The surface this nanobody covers on the dynein light chain of Fonticula alba is mostly the exposed face of a helix, bordered by short stretches of strand and loop. Along the helix, acidic side chains lie among small or hydrophobic ones, so a binder meets charged and nonpolar chemistry side by side.

The target sequence: MSYTSQQPPTVHVKNADMSDEFRAAACEVAIEAITSFKLEREIAAHIKKTFDQRYGKTWHCIVGKSFGSYVSHDSRHFIFMQIDRQNILLFKSG

The starting nanobody: DVQLQASGGGSVQAGGSLRLSCVASQNFSSIYFAGWYRQVPGSQRERVALIFSQYTTSAGSVEGRFTISRDNAKNSIYLQMNNLKPEDSAVYYCRAAYESAYWGQGTQVTVSS

This is the structural model for those sequences.
Amino acid sequence: MSYTSQQPPTVHVKNADMSDEFRAAACEVAIEAITSFKLEREIAAHIKKTFDQRYGKTWHCIVGKSFGSYVSHDSRHFIFMQIDRQNILLFKSG
Amino acid sequence: DVQLQASGGGSVQAGGSLRLSCVASQNFSSIYFAGWYRQVPGSQRERVALIFSQYTTSAGSVEGRFTISRDNAKNSIYLQMNNLKPEDSAVYYCRAAYESAYWGQGTQVTVSS
């Protein structure tokens, strides 16, 4: 099995209902998670736990290359971003 | 290994302007983001402004006063700081995030009232 993955880094905010401060934090934490962990579950856990600790509960995070989603979220607490080939949904609900 | 050289700090009276510069030793086309952070003694380093591939963002406390920009040909980012206030006094650090994050040495900004 061989892996070829020389791609330029990319960061896209695909959809957001979120302050500029939260968007910056989300992208920064998500990049840290993707560069630190290999497993999508570990990436999601890092992002969710970091946001819960910094900004209060309850945040939810989904990470994957392809997925549909339909969620209810608190106003101003939703971001859907793509970092490289990983889509990341992060939102607060509860 | 990436080296970042920050410059442009200094002393200025409130209401004045400064422009910070940060030059990287590695091509900016391979970064996730770059930006400016600041720290006063006894406090955590705080995010001031970041630049990503498609957008920029800035802290609410500097909104409308500070503008981040980049020049890929010079592997540089800049922070234009207008209408400076005494609370903007800090050491300003640039950061570039490739697969690892790198920090510059910092440049002191002092704003007198």

Residues are numbered sequentially along each chain, not by an antibody convention. All structures and binding outcomes here are computed predictions, and none has been measured.

In the starting model, CDR1 places Tyr32 in a largely nonpolar patch around the target's Pro9, Ile31 and Ile83, and Phe33 against the helix. From CDR2, Phe52 and Tyr55 reach the target's Val11 and Val13, respectively. The target's Glu28 is the polar hub, forming a hydrogen bond with framework Tyr37 and salt bridges with framework Arg47 and CDR3 Arg95. Each variant is made from the best design so far and compared with it.

If Y98R is introduced into CDR3, binding is predicted to weaken sharply. The binder's Tyr98 has no steady contact with the target, and the arginine variant cannot be placed reliably, so the contacts do not explain the loss. Tyr98 stays.

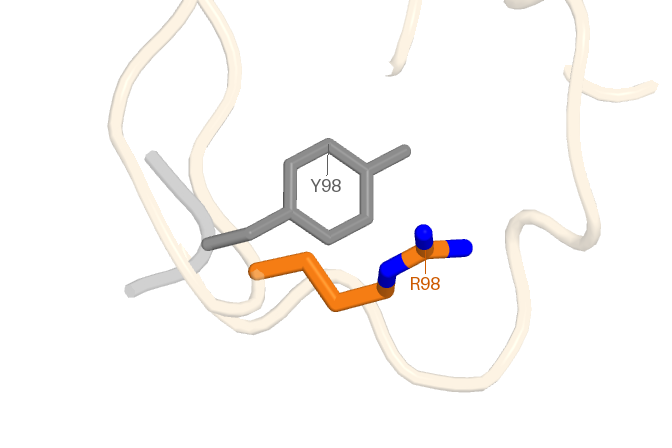
Y98R is overlaid on the earlier pose, with the old side chain gray and the new one orange; target residues, blue in close-ups, are too distant to appear here. Only one of the repeated predictions is pictured each time, with dashes for its possible hydrogen bonds; a bond that most other predictions lack is treated as absent in the text.

Once L50D is introduced into CDR2, the modelled interaction weakens greatly. The binder's Leu50 only grazes the target's Ala24, yet with aspartate there is no dependable bound arrangement. A carboxylate is probably unwelcome so near an acidic helix, and it is costly to strip of water. Leucine is kept.

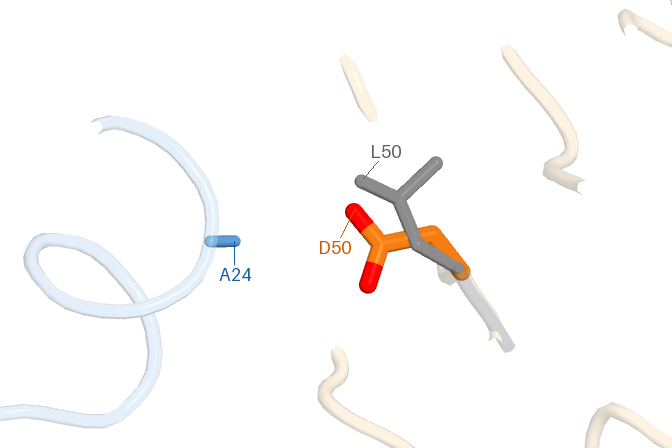
L50D is overlaid on the earlier pose beside the target's Ala24.

The predicted interaction between the target and the F33S variant, altered in CDR1, suffers badly. The binder's Phe33 lies against the target's Glu28 and Ile31, whereas the serine variant finds no convincing position. A small polar side chain presumably cannot cover the surface that the ring covers, and the mutation is dropped.

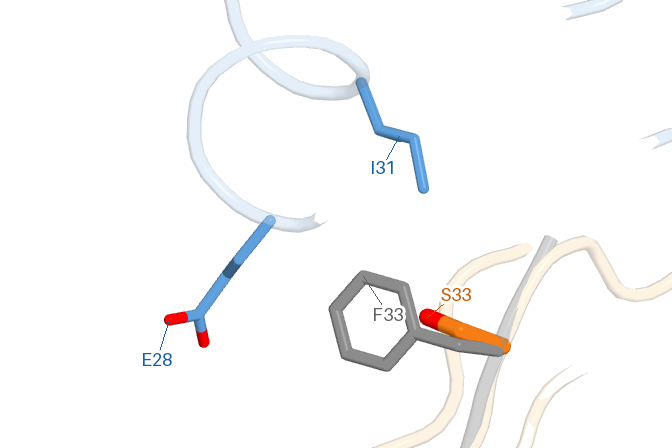
F33S is overlaid on the earlier pose with the target's Glu28 and Ile31.

If L50Y is introduced, binding is expected to weaken greatly. Leucine's light touch on the target's Ala24 gives way to an uncertain complex. Tyrosine is uncharged, so charge cannot be the only constraint here, and the larger ring may crowd the helix. The starting design remains the best so far.

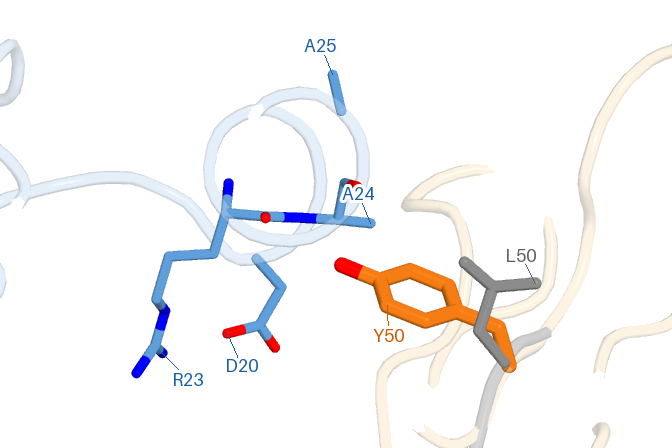
L50Y is overlaid on the earlier pose with the target's Asp20, Arg23, Ala24 and Ala25.

Once A97Y is introduced into CDR3, the predicted interaction strengthens. Alanine makes no lasting contact, but tyrosine reaches the target's Ile31, Glu32 and Thr35 and hydrogen bonds to Thr35. The gain plausibly comes from covering more of the helix with a side chain that offers both a flat face and a polar group. A97Y is carried forward.

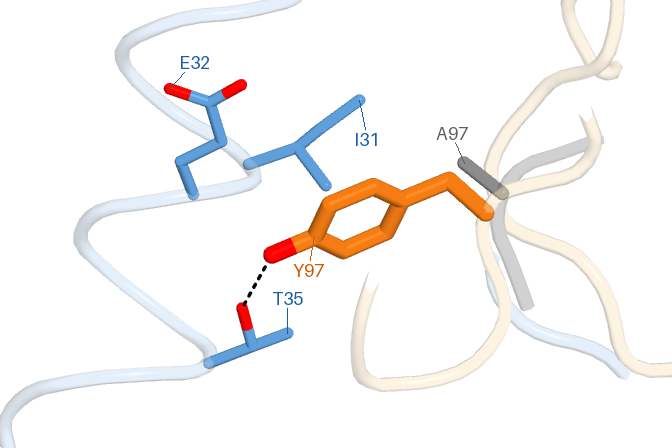
A97Y is shown with the target's Ile31, Glu32 and Thr35.

The computed interaction between the target and the Y32A variant suffers heavily. The binder's Tyr32 nestles among the target's Pro9, Ile31, Thr35, Ile83 and Asp84, with a hydrogen bond to Asp84. Alanine retains only the contact with Pro9. A methyl group seems too short to span this junction of helix, strand and loops, and Tyr32 stays.

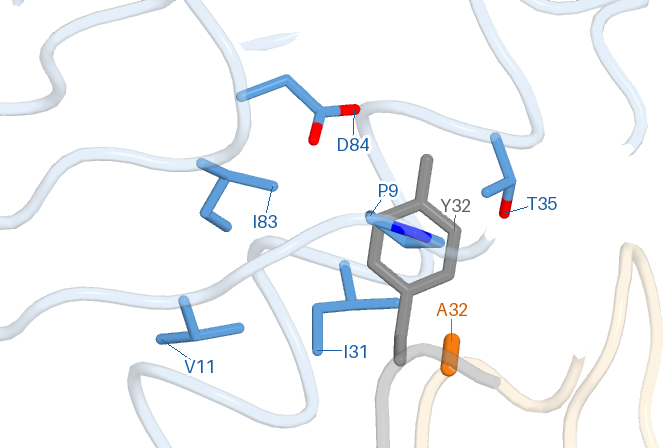
Y32A is shown with the target's Pro9, Val11, Ile31, Thr35, Ile83 and Asp84.

If Y32I is introduced, predicted binding falls steeply. Isoleucine is larger than alanine, but this variant has no reliable placement. Hydrophobic bulk alone apparently cannot replace tyrosine's flat ring and its hydrogen bond to the target's Asp84. The mutation is set aside.

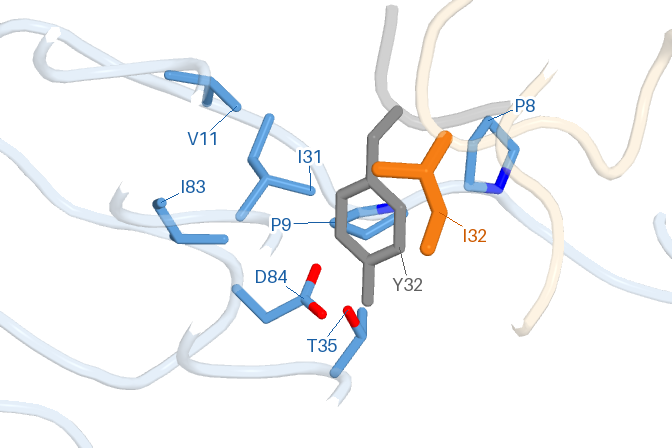
Y32I is shown among target residues including Pro9, Ile31, Ile83 and Asp84.

Once S29R in CDR1 and F52Y and T57P in CDR2 are introduced together, the modelled interaction weakens greatly. Beforehand, the binder's Ser29 brushes the target's Pro8 and Pro9, its Phe52 rests on Val11, Cys27 and Ile31, and its Thr57 meets Ala24. Afterwards, the complex is too uncertain to read. A hydroxyl in a nonpolar site, a proline restricting the backbone or a bulky new charge could each be responsible, but their effects cannot be separated. None is kept.

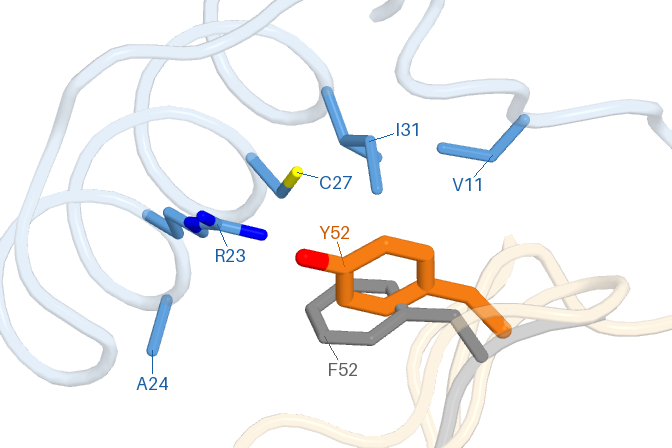
F52Y is shown with the target's Val11, Arg23, Ala24, Cys27 and Ile31.

The predicted interaction between the target and the Y97N variant suffers. Where tyrosine covers the target's Ile31, Glu32 and Thr35, asparagine merely skims Ile31 and makes no hydrogen bond to Thr35. The binder's Leu50 also loses a contact with the target's Glu28 that it makes in the best design so far. A polar group without the ring's reach seems insufficient, and Tyr97 stays.

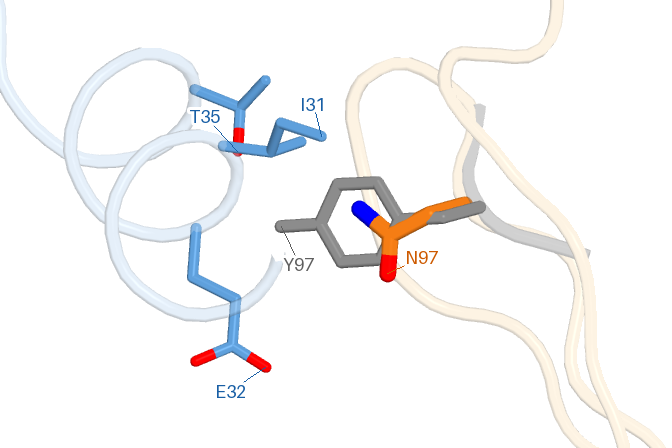
Y97N is shown with the target's Ile31, Glu32 and Thr35.

If Y55W is introduced into CDR2, binding is predicted to improve. Tryptophan preserves tyrosine's contact with the target's Val13 and extends to Cys27, suggesting that the broader ring bridges more nonpolar surface. Elsewhere, the binder's Arg47 recovers a salt bridge to the target's Glu21 that is also present in the starting model, so the benefit may not be wholly local. Y55W joins A97Y in the best design so far.

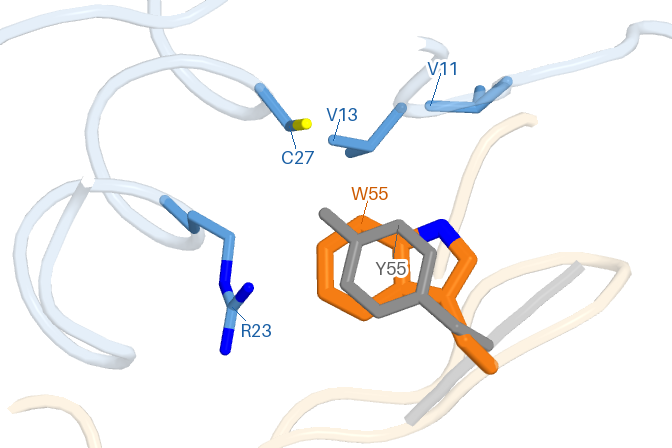
Y55W is shown with the target's Val11, Val13, Arg23 and Cys27.

Once Y97H is introduced, the computed interaction persists essentially unaltered. Histidine still lies against the target's Ile31 and Glu32 and hydrogen bonds to Thr35. It gives up the packing against Thr35, and the binder's Leu50 loses contact with the target's Glu28, at little apparent cost. Set beside asparagine, this suggests that what counts is an aromatic ring able to form a hydrogen bond. With no clear gain, tyrosine is retained.

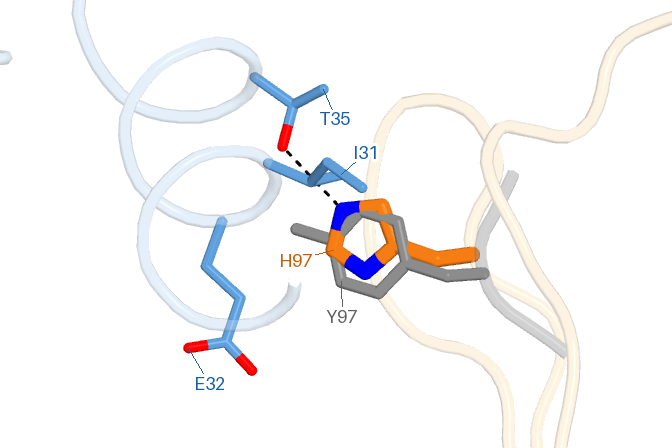
Y97H is shown with the target's Ile31, Glu32 and Thr35.

The modelled interaction between the target and the Y97E variant suffers severely. Glutamate keeps only the contact with the target's Ile31, and the hydrogen bond to Thr35 disappears. The binder's Leu50 again parts from the target's Glu28, though histidine tolerates that same change. The likelier causes are the missing ring and hydrogen bond, together with a negative charge near the target's Glu28 and Glu32. Tyr97 stays.

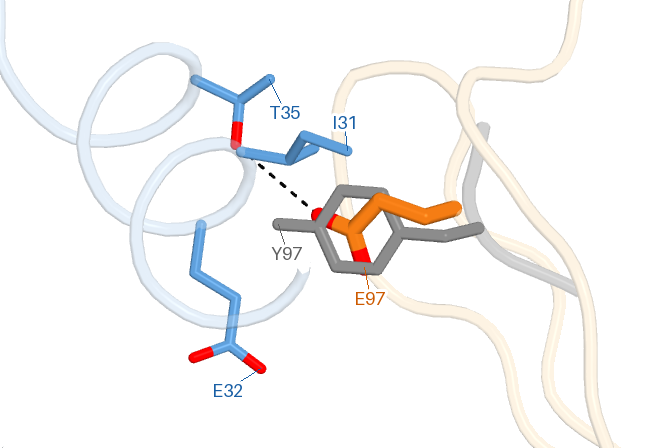
Y97E is shown with the target's Ile31, Glu32 and Thr35.

If Y32F is introduced, binding is expected to weaken sharply. Phenylalanine lacks only tyrosine's hydroxyl, yet no trustworthy complex emerges. This points to the hydrogen bond with the target's Asp84 as an important anchor, a reading that also fits alanine and isoleucine, since neither side chain can supply it. Tyr32 is kept.

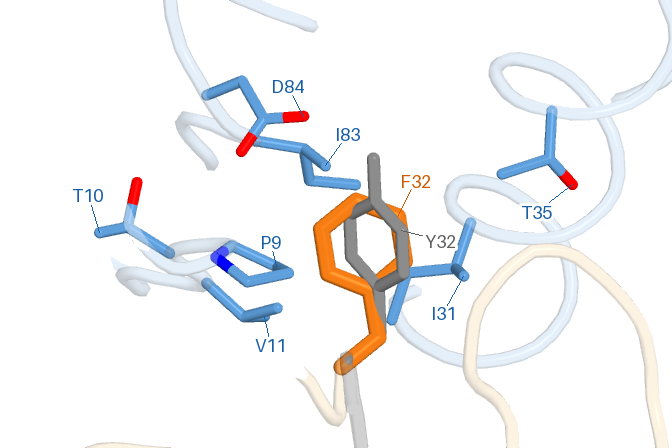
Y32F is overlaid on the earlier pose among target residues including Pro9, Ile31, Ile83 and Asp84.

Once F28L and S29D in CDR1 and E99D in CDR3 are introduced together, the predicted interaction strengthens. Before and after, the binder's residue 28 has no stable contact, its residue 29 just brushes the target's Pro8 and Pro9, and its residue 99 grazes Thr35. The contacts therefore do not explain the gain, and no single mutation can take the credit. All three are carried forward.

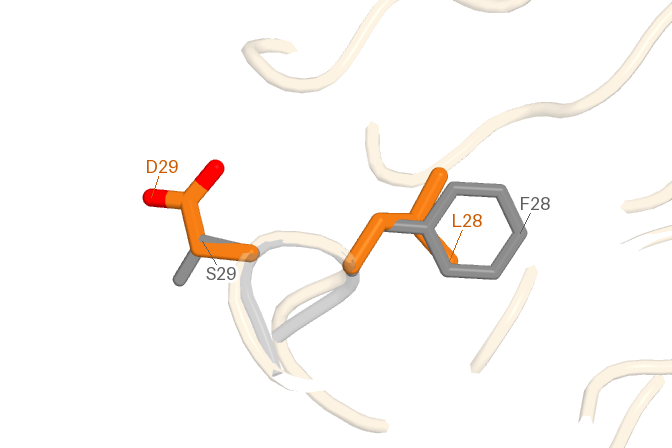
S29D and F28L are shown, with no target residue near enough to be drawn.

The computed interaction between the target and the D99G variant suffers. Glycine, like aspartate, makes only glancing contact with the target's Thr35. Elsewhere, the binder's Glu63 now comes close to the target's Asp20, bringing like charges together. That repulsion or a more flexible CDR3 might account for the loss, although the local contacts give no answer. Asp99 stays.

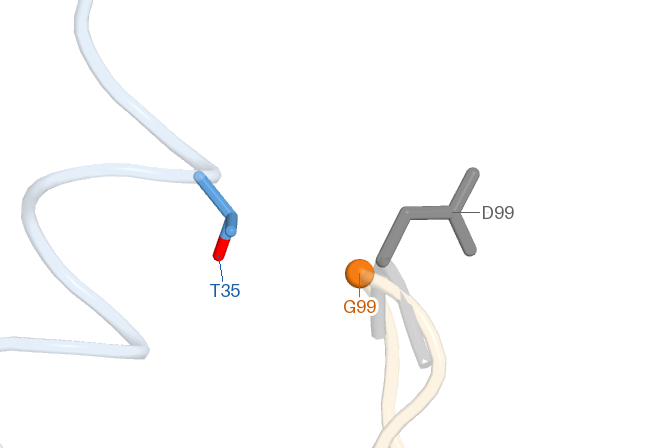
D99G is shown with the target's Thr35.

If L50N is introduced, predicted binding weakens greatly. In the best design so far, the binder's Leu50 sits against the target's Ala24 and Glu28, while the asparagine variant cannot be positioned with confidence. Asparagine is neutral and close to leucine in size, so its polarity is the likely problem. Together with aspartate and tyrosine, it suggests a site for a medium-sized, wholly nonpolar side chain. Leucine is retained.

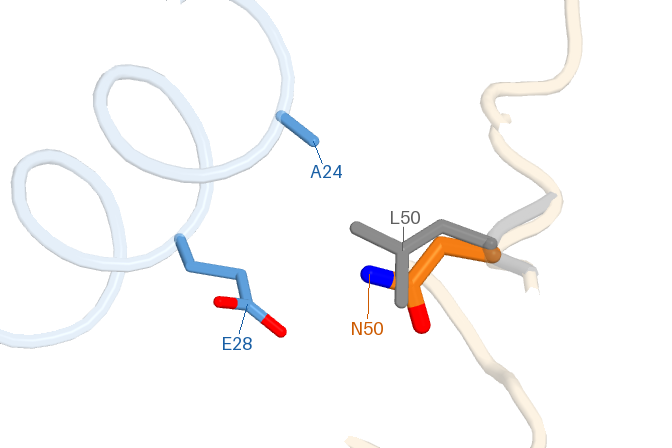
L50N is overlaid on the earlier pose with the target's Ala24 and Glu28.

Once F52I is introduced, the modelled interaction strengthens. Isoleucine meets the target's Val11 and Cys27, just as phenylalanine does. The difference appears at the binder's Trp55, which leaves the target's Val13 and Cys27 to lie against Asp20, Arg23 and Ala24. The smaller residue at position 52 may let the tryptophan settle along the helix, an example of how a mutation could act through a neighbour. F52I is kept.

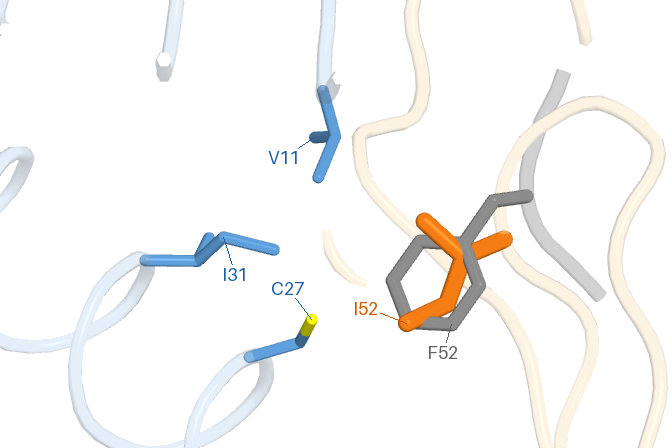
F52I is shown with the target's Val11, Cys27 and Ile31.

The best design overall carries F28L, S29D, F52I, Y55W, A97Y and E99D. Its interface is modelled with confidence, and it is predicted to bind far better than the starting nanobody.

Its sequence: DVQLQASGGGSVQAGGSLRLSCVASQNLDSIYFAGWYRQVPGSQRERVALIISQWTTSAGSVEGRFTISRDNAKNSIYLQMNNLKPEDSAVYYCRAYYDSAYWGQGTQVTVSS

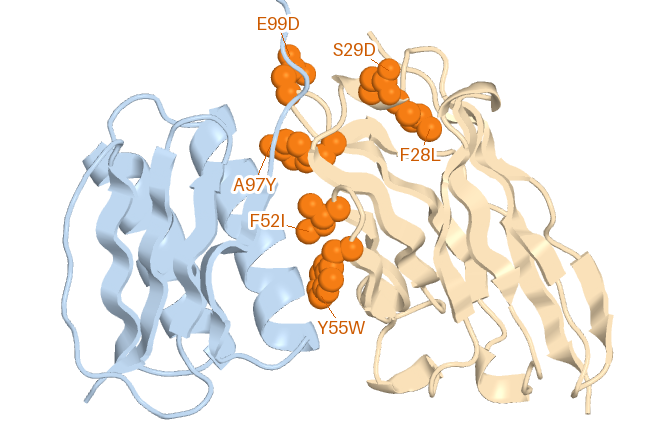
The whole final complex is shown with the target pale blue, the binder pale orange and the side chains that differ from the start as orange spheres.

For this target, the predictions favor a binder that covers the nonpolar parts of the helix and supplies partners for its acidic side chains. In the final model, the binder's Arg47 pairs with the target's Glu21 and Glu28, its Arg95 pairs with Glu28 and Glu32, and its Tyr37 hydrogen bonds to Glu28. No variant alters these binder residues, so the case for them rests on their contacts alone.

Around this polar centre, the predictions favor tyrosine at binder position 32, with its hydroxyl available to the target's Asp84, and phenylalanine at binder position 33. Position 97 does best with a ring that can hydrogen bond to the target's Thr35, either tyrosine or histidine. In CDR2, the preferred combination is leucine at 50, isoleucine at 52 and the broad ring of tryptophan at 55. The binder's Leu28, Asp29 and Asp99 are favored as a group, for reasons the contacts leave open. On the same computed evidence, the things to avoid in the binder are removing the hydroxyl or ring at 32, shrinking 33 to serine, placing polar or bulky side chains at 50, using a short amide or an acid at 97, and putting glycine at 99.